Target, the addiction module toxin RelE from unclassified Xanthomonadales (possibly one domain of it): MRRLNLSRSAEKSLRRVPQKPQKQLAEKLLQLSIDPRPADSIKLADSDYFRVRVADYRIVYAFSTTTVEVLLVDHRDQVYRRLPR
Binder, the starting nanobody: QVQLQESGGGLVQPGGSLRLSCAASGDISNIVAVGWYRQAPGHQRELVAVKYRVLPPIYTESVKGRFTISRDNARKMVYLQMNSLKPEDTAVYYCNARVFKDGTSDRGYEDYWGQGTQVTVSS

The two are predicted to dock like this:
């Protein structure tokens, strides 16, 4: 099982996630610690980063033989659009 | 600047229970994760359990359902309850605390370790 390292940015994002999706994210992060290349992972072009989707969130990460490095946890709709409100 | 002191190790029969304690002191306000690791002779140190402040606890597969990590923030204590102990659980158990490094880096941890406590499970 690889060691899971959260960036400051990822930790801040996780702190703001509601409890139910936070649990889903934690379960996915555990799975990545065991197998960092699940079938639903996507390698990001021209990089060593990968992405997986969990509910309405995406996890961007890299890994080595000993670690999983979680760079970002972002809501699927990251673009903050102007709302008529 | 974090100091960790383990206690609660000892000799126990297979099927028995032990509770390990870890007292944390110093600059603990920025601890991101607390955990327990173990090392048997001739083996690398391995994860047993970790509790990130923003996630549920994570356990290595061999201890799931038998071990429970908990944290008492008021007493600045971390615990590992070990039930249904097996001879293969024999190891030195280390408390760990992880803090983000100071400065502008988005990544990077300082790891702090206790001195270890021996757990021996013998038939």
């Amino acid at each position: 099982m690889r060691r899971l390292n959260l960036s400051r940015s990822a930790e801040k994002s996780l702190r703001r996630v509601p409890q139910k999706p936070q649990k889903q994210l934690a379960e996915k992060l555990l799975q990545l610690s065991i197998d960092p290349r699940p079938a639903d992972s996507i390698k990001l072009a021209d990089s060593d980063y990968f992405r997986v989707r969990v509910a309405d969130y995406r996890i961007v990460y890299a890994f080595s033989t000993t670690t999983v490095e979680v760079l970002l946890v972002d809501h699927r709709d990251q673009v903050y659009r102007r709302l008529p409100r | 600047q974090v100091q960790l002191q383990e206690s609660g190790g000892g000799l126990v029969q297979p099927g028995g229970s032990l509770r390990l304690s870890c007292a944390a002191s110093g600059d603990i306000s920025n601890i991101v994760a607390v955990g327990w690791y173990r090392q048997a002779p001739g083996h690398q140190r391995e994860l047993v359990a970790v509790k990130y402040r923003v996630l549920p606890p994570i356990y290595t597969e061999s201890v799931k359902g038998r071990f429970t990590i908990s944290r008492d923030n008021a007493r600045k204590m971390v615990y590992l309850q070990m039930n249904s102990l097996k001879p293969e659980d024999t190891a030195v158990y280390y408390c760990n605390a992880r803090v983000f490094k100071d400065g502008t880096s988005d990544r990077g941890y300082e790891d702090y370790w206790g001195q270890g406590t021996q757990v021996t499970v013998s038939s």

RelE-type toxins typically cut messenger RNA until a partner antitoxin restrains them. The structures and the changes in affinity described here all come from a computer model's view of the interface; nothing is measured. Residues are numbered sequentially along each chain, not by an antibody scheme.

The target site has two characters. One part is greasy: Leu14, Ala26, Leu29 and Leu30 on helices, with Met1, Leu4 and Leu6 nearby. The other is polar and rich in positive charge, with Arg3, Arg8 and Arg15 beside Asn5, Ser7, Glu11 and Gln22. In the starting model, the binder's CDR2 covers the greasy part, while Arg53 forms a salt bridge with target Glu11. CDR3 runs along the polar part, where Asp111 forms a salt bridge with target Arg3. This starting design is the first template, and a candidate replaces it only when its predicted affinity is higher.

## Candidate 1: I58F

Problem: Ile58 in CDR2 packs on target Leu30 alone. The change swaps a branched aliphatic side chain for a larger aromatic one. What happens to the interface?

Solution: Predicted affinity is much higher, and Phe58 joins the template. It packs on target Leu4, Leu29 and Leu30, probably because a bigger hydrophobic side chain covers more of this greasy surface.

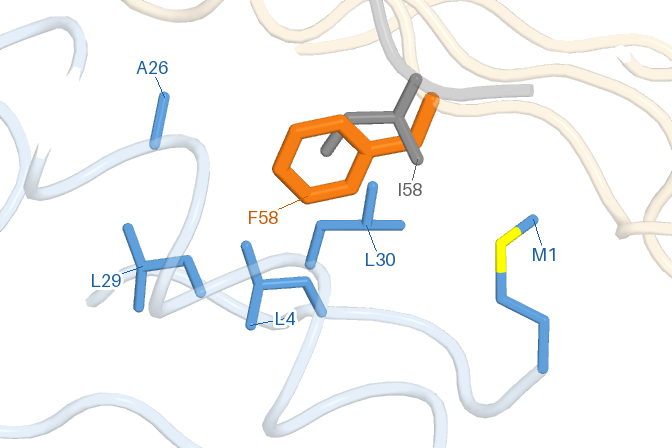
Close-up of I58F, with the old side chain in gray, the new one in orange and target residues Met1, Leu4, Ala26, Leu29 and Leu30 in blue. These views use one predicted model apiece and draw its polar contacts as dashes; the text follows the consensus of the predictions, so the two can differ.

## Candidate 2: Y52M+L55F

Problem: Both changes are in CDR2. The side chain of Tyr52 hydrogen-bonds to the backbone of target Leu4 and packs on that residue. Leu55 packs on target Leu14, Ala26 and Leu29. Can methionine and phenylalanine take over?

Solution: Predicted affinity is much lower, so the template stays as it is. The model places neither new side chain with confidence. Methionine cannot replace the hydrogen bond of tyrosine's hydroxyl, which may contribute, but the pair cannot be separated.

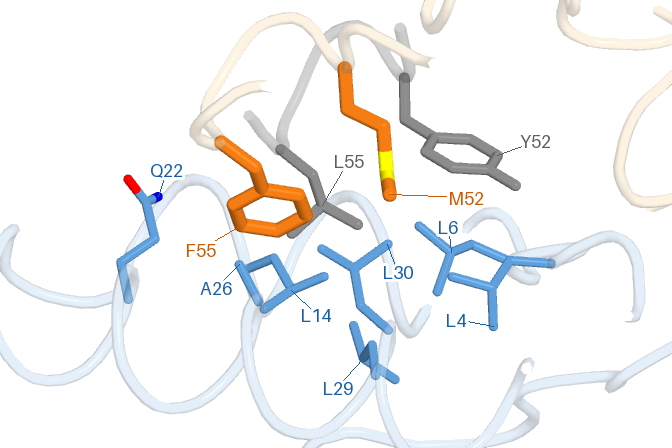
Close-up of Y52M and L55F with target residues Leu4, Leu6, Leu14, Gln22, Ala26, Leu29 and Leu30.

## Candidate 3: G103A

Problem: Gly103 sits in CDR3 and makes only slight contact with target Arg8. Does one added methyl group matter here?

Solution: Predicted affinity is higher, and Ala103 joins Phe58 in the template. The backbone of residue 103 now hydrogen-bonds to target Arg8, and Phe58 also reaches Met1. Phe100 gives up its packing on Glu11, and Asp106 a hydrogen bond to Ser7. Alanine is less flexible than glycine, which may help to steady the loop.

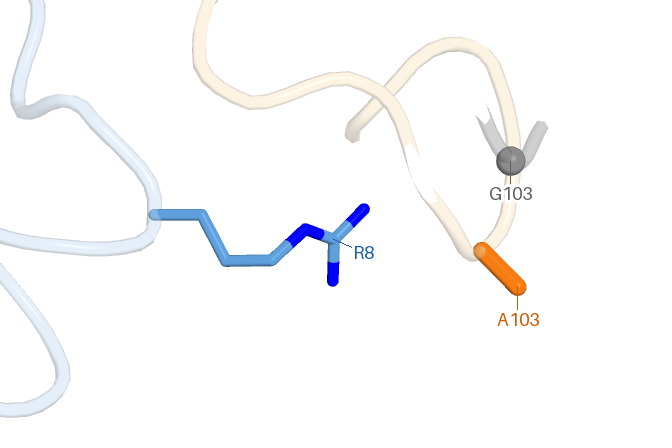
Close-up of G103A with target residue Arg8.

## Candidate 4: N96S+D106T

Problem: Both changes are in CDR3. Asn96 hydrogen-bonds to target Arg3. Asp106 pairs backbone to backbone with target Arg8, and its side chain hydrogen-bonds to Ser9. Are smaller or uncharged polar residues enough?

Solution: They are not, by a wide margin: predicted affinity is much lower and the template is unchanged. Ser96 has no steady contact with the target, and Thr106 only grazes Arg8. The likely cause is the loss of polar contacts, though the share of each change is unknown.

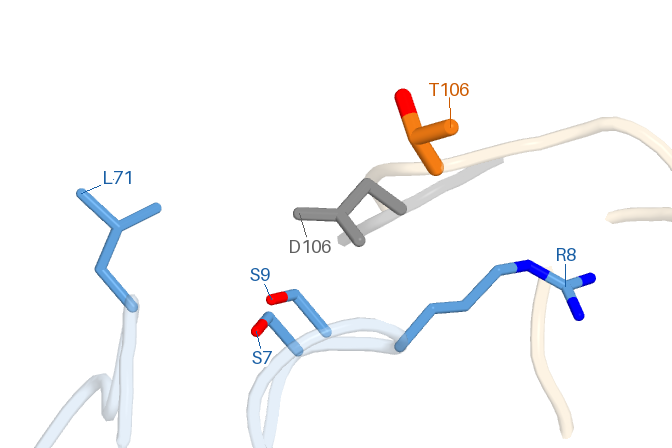
Close-up of D106T with target residues Ser7, Arg8, Ser9 and Leu71.

## Candidate 5: Y109I

Problem: Tyr109 in CDR3 packs on target Asn5 and Leu6, and its side chain hydrogen-bonds to the backbone of Leu6 and Ser7. Isoleucine is greasy but has no hydroxyl. Is packing sufficient?

Solution: Predicted affinity is lower, and Tyr109 stays. Ile109 packs only on Asn5. Tyr52 and Phe58 pick up packing on Leu6 and Ala26, but several binder contacts with Arg3 disappear. Isoleucine cannot form tyrosine's side-chain hydrogen bonds, a plausible reason for the drop.

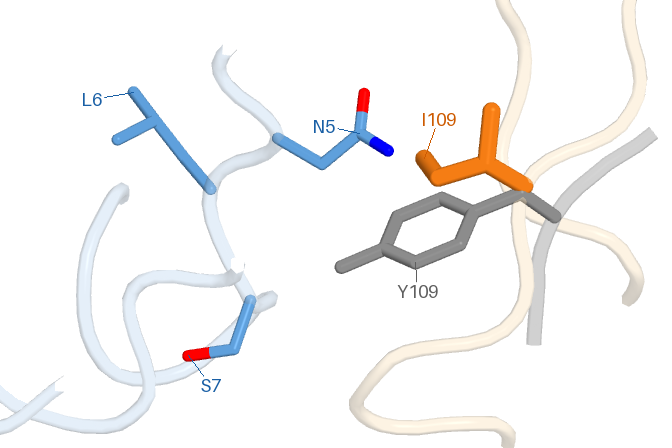
Close-up of Y109I with target residues Asn5, Leu6 and Ser7.

## Candidate 6: R98D

Problem: Arg98 in CDR3 lies against target Arg3, like charge near like charge, and also hydrogen-bonds to target Asn5. Aspartate reverses the binder's charge. Does that suit Arg3 better?

Solution: Predicted affinity is much lower, and the template keeps Arg98. The model finds no dependable position for Asp98. Opposite charges should attract, so the contacts leave this result unexplained.

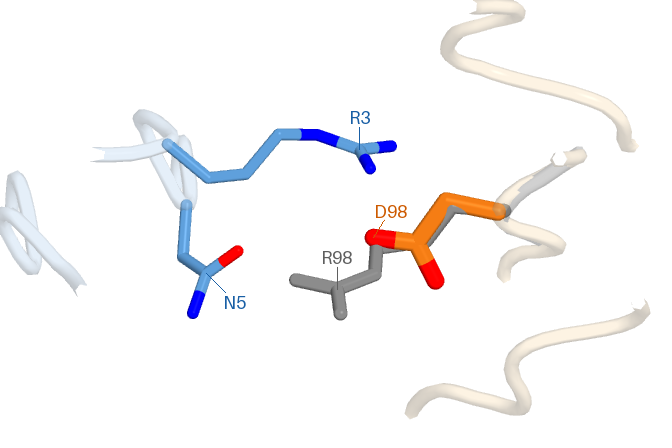
Close-up of R98D, laid onto the earlier design's pose, with target residues Arg3 and Asn5.

## Candidate 7: F58I

Problem: This change restores the original isoleucine, now beside Ala103. In the template, Phe58 packs on target Met1, Leu4, Leu29 and Leu30. Is the aromatic ring still needed?

Solution: Predicted affinity is much lower, so Phe58 remains. Ile58 keeps only Leu30. Other binder residues gain contacts with Leu4, Leu6 and Gln22, yet packing on Arg3 and Glu11 is lost. The smaller side chain probably covers too little of the greasy surface in this template.

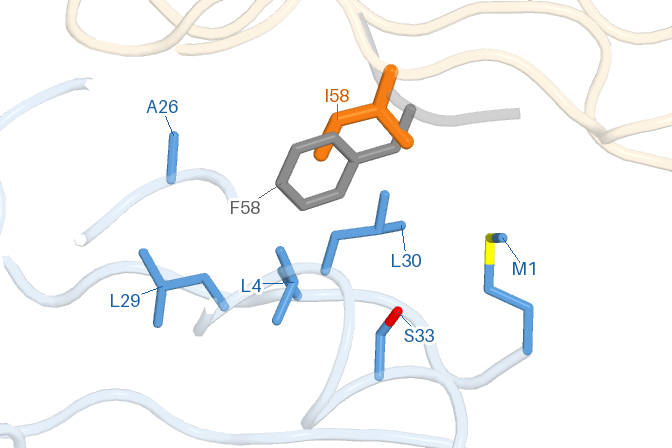
Close-up of F58I with target residues Met1, Leu4, Ala26, Leu29, Leu30 and Ser33.

## Candidate 8: S105P

Problem: Ser105 in CDR3 uses its backbone, not its side chain, to hydrogen-bond to target Arg8. What does proline do at such a position?

Solution: Predicted affinity is lower, and Ser105 stays. Pro105 makes only marginal contact with Arg8, and Asp106 loses a hydrogen bond to Ser9. Proline's ring restricts the backbone and reduces its capacity for hydrogen bonding, which likely counts against it here.

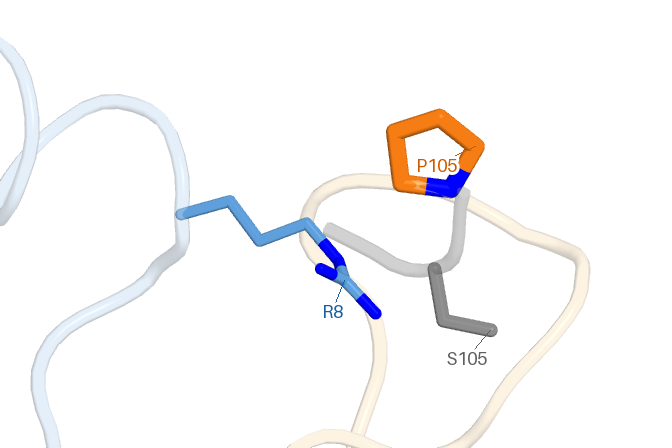
Close-up of S105P with target residue Arg8.

## Candidate 9: F58I+F100Y

Problem: Phe58 again gives way to isoleucine, this time with a second change in CDR3. Phe58 packs on target Met1, Leu4, Leu29 and Leu30; Phe100 packs on Ser7 and Arg8. Can a hydroxyl at position 100 make up for a smaller residue 58?

Solution: Predicted affinity is much lower, and the template holds. Tyr100 does hydrogen-bond to target Glu11, but it drops Ser7, while Ile58 touches only Leu30. F58I alone also falls far in this template, so reduced greasy packing is a likely factor. The effect of F100Y remains unknown.

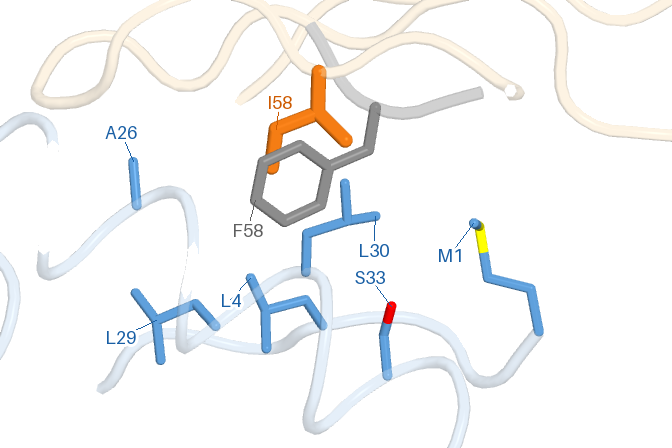
Close-up of F58I with target residues Met1, Leu4, Ala26, Leu29, Leu30 and Ser33.

## Candidate 10: L55I+R98G

Problem: In CDR2, Leu55 packs on target Leu6, Leu14, Ala26 and Leu29. In CDR3, Arg98 packs on Arg3 despite the like charge and hydrogen-bonds to Asn5. The changes reshape one side chain and remove the other. Is that a net loss?

Solution: Predicted affinity is higher, and both changes enter the template, which now carries Ile55, Phe58, Gly98 and Ala103. Ile55 keeps only Ala26, and Gly98 has no steady contact. Elsewhere, the backbone of Gly108 hydrogen-bonds to target Glu69, and Tyr109 packs on Arg3. Removing a positive charge near Arg3 may help, but the poor result with Asp98 shows that charge cannot be the whole story. Neither change is tested alone.

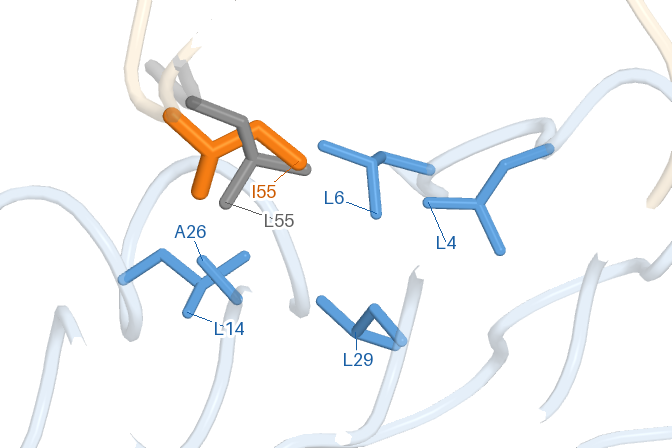
Close-up of L55I with target residues Leu4, Leu6, Leu14, Ala26 and Leu29.

## Candidate 11: N96F

Problem: Asn96 in CDR3 hydrogen-bonds to target Arg3. Can an aromatic ring serve in its place?

Solution: Predicted affinity is about the same, so the template keeps Asn96. Phe96 packs on Arg3, while Tyr109 loses its own packing there. Aromatic rings can sit favorably against arginine, which may offset the missing hydrogen bond.

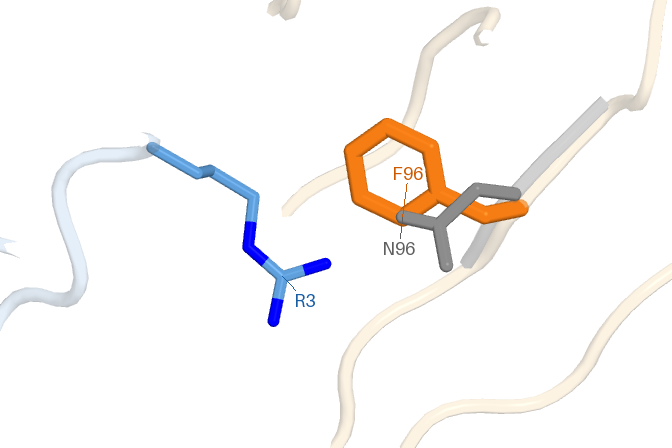
Close-up of N96F with target residue Arg3.

## Candidate 12: N96W+Y109D

Problem: Asn96 hydrogen-bonds to target Arg3. Tyr109 packs on Arg3, Asn5 and Leu6, and its side chain hydrogen-bonds to the backbone of Leu6. The candidate puts a large aromatic at 96 and a small acid at 109. Does the trade work?

Solution: Predicted affinity is much lower, and the template is retained. Trp96 packs on Arg3, but Asp109 has no steady contact, the binder's pose shifts, and Gly108 loses its bond to Glu69. Aspartate lacks tyrosine's aromatic bulk, a likely handicap, although the two changes are not separated.

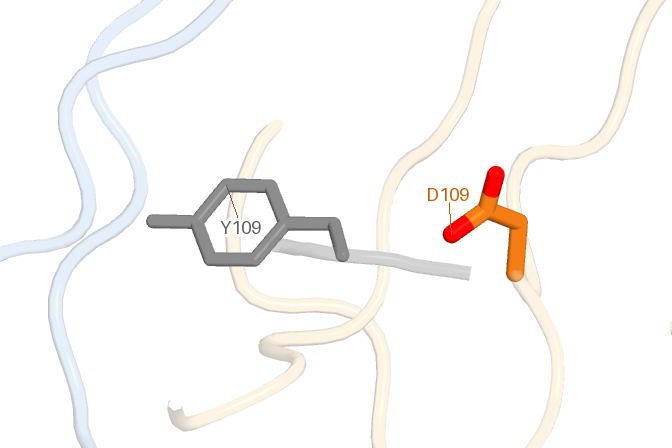
Close-up of Y109D, with the old binder laid onto the new pose and no target residue close enough to be drawn.

## Candidate 13: R107V

Problem: Arg107 in CDR3 packs on target Tyr49 and Glu69. Valine is shorter and uncharged. How much does this contact matter?

Solution: Predicted affinity is essentially unchanged, and Arg107 stays. Val107 has no steady contact with the target, so the arginine's packing seems to be worth little in this model.

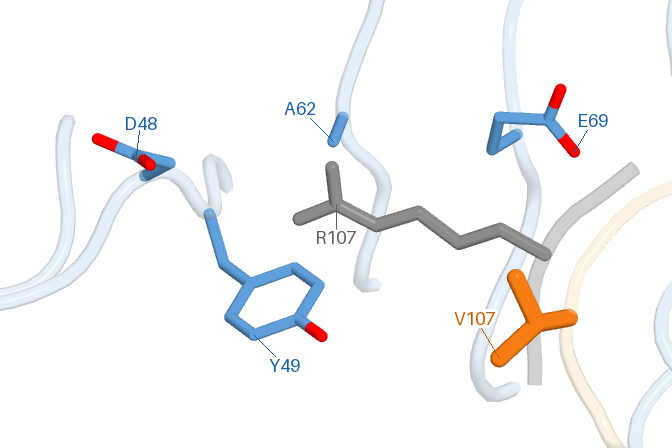
Close-up of R107V with target residues Asp48, Tyr49, Ala62 and Glu69.

## Candidate 14: F58I

Problem: The same change returns in a template that now has Ile55 and Gly98. Phe58 packs on target Leu4, Leu29 and Leu30. Does the new setting alter the answer?

Solution: It does. Predicted affinity is about the same, though with no gain the template keeps Phe58. Ile58 packs on Met1, Leu4 and Leu30, while Ile55 adds Leu6 and Leu29. Neighboring greasy contacts may compensate for the smaller side chain.

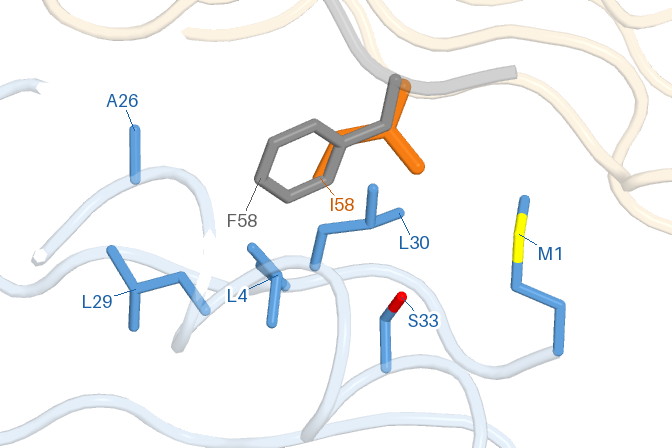
Close-up of F58I with target residues Met1, Leu4, Ala26, Leu29, Leu30 and Ser33.

## Candidate 15: F58Y+N96R

Problem: Phe58 packs on target Leu4, Leu29 and Leu30, and Asn96 hydrogen-bonds to Arg3. The changes add a hydroxyl at 58 and a positive charge at 96. Are both tolerated?

Solution: Predicted affinity is much lower, and the template stands. Tyr58 packs on Met1 and Leu30, and Arg96 lies near the like-charged Arg3. Repulsion there is a plausible contributor, but the pair hides each change's share.

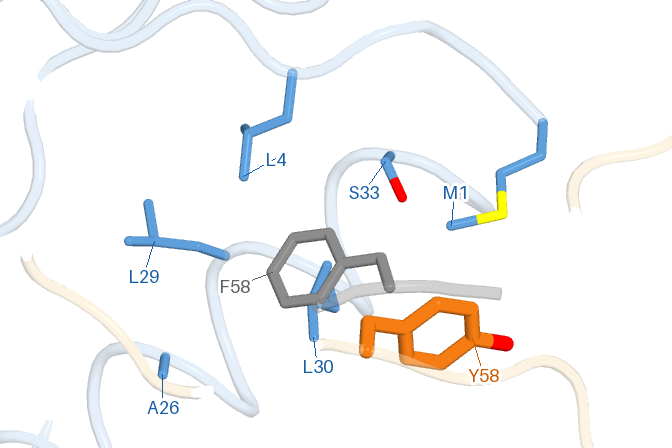
Close-up of F58Y with target residues Met1, Leu4, Ala26, Leu29, Leu30 and Ser33.

## Candidate 16: F58L+R107L

Problem: Phe58 packs on target Leu4, Leu29 and Leu30; Arg107 packs on Tyr49 and Glu69. Both become leucine. Can one aliphatic residue suit two different settings?

Solution: Predicted affinity barely moves, so neither change is adopted. Leu58 keeps Leu4 and Leu30, and Leu107 touches Tyr49, Glu69 and Leu71. Ile55 again gains Leu6 and Leu29. Leucine's hydrophobic character probably preserves enough packing.

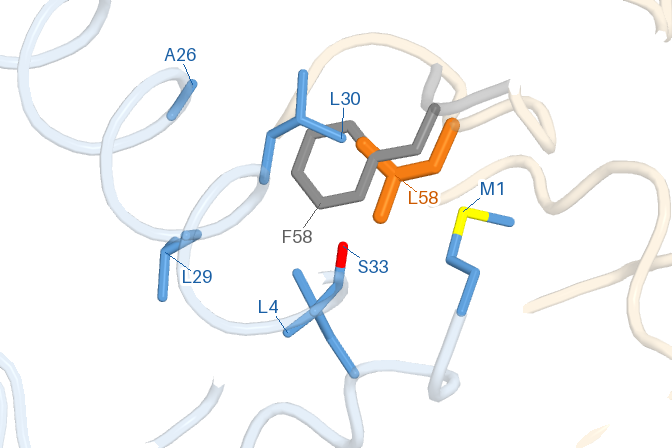
Close-up of F58L with target residues Met1, Leu4, Ala26, Leu29, Leu30 and Ser33.

## Candidate 17: I55D

Problem: Ile55 in CDR2 packs on target Ala26, within the greasy part of the site. What does a negative charge do there?

Solution: Predicted affinity is much lower, and Ile55 stays. The model cannot place Asp55 confidently. A charged side chain is poorly matched to greasy surroundings, which likely explains much of the drop.

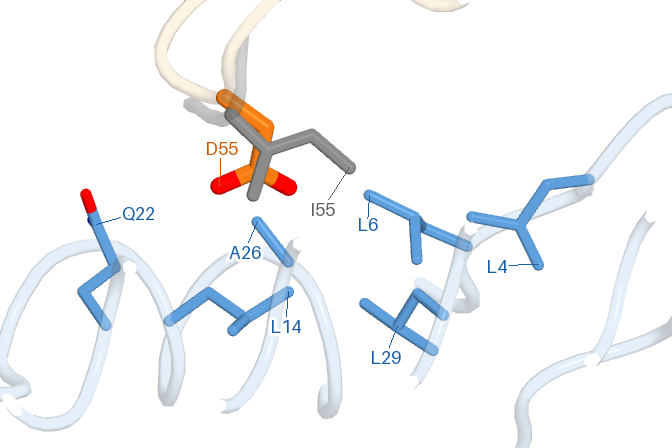
Close-up of I55D, laid onto the earlier design's pose, with target residues Leu4, Leu6, Leu14, Gln22, Ala26 and Leu29.

## The resulting design

The best design carries L55I, I58F, R98G and G103A, and its predicted affinity is much higher than that of the starting nanobody: QVQLQESGGGLVQPGGSLRLSCAASGDISNIVAVGWYRQAPGHQRELVAVKYRVIPPFYTESVKGRFTISRDNARKMVYLQMNSLKPEDTAVYYCNAGVFKDATSDRGYEDYWGQGTQVTVSS

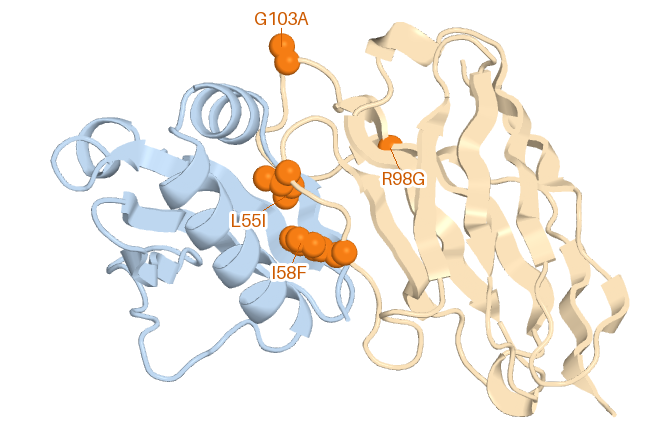
The whole final complex, with the target in pale blue, the binder in pale orange and the side chains that differ from the start as orange spheres.

## What this target wants from a binder

The predictions favor a greasy CDR2 facing target Leu4, Ala26, Leu29 and Leu30. Position 55 suits an aliphatic residue and should not carry an acid. Position 58 favors phenylalanine, but its advantage over isoleucine depends on the template: it is large with Leu55 and Arg98 and vanishes with Ile55 and Gly98. Tyr52 is worth keeping for its bond to the Leu4 backbone, though its replacement is tested only alongside another change.

In CDR3, the predictions favor tyrosine at 109, which combines packing with hydrogen bonding near Leu6. Position 96 accepts asparagine or phenylalanine against Arg3; serine, tryptophan and arginine appear only in poor pairs, so their own effects are open. At 98, aspartate is best avoided, while glycine is acceptable at least together with Ile55. Alanine at 103 helps and proline at 105 hurts, both tested beside target Arg8 before Ile55 and Gly98 arrive. Asp106 merits caution, since its only replacement comes in a poor pair. Position 107 is permissive and offers room for other needs.

Val54, Arg53 and Asp111 also contact the target in the final model, the last two through salt bridges with Glu11 and Arg3. None of them is varied, so keeping them is a sensible default rather than a tested lesson.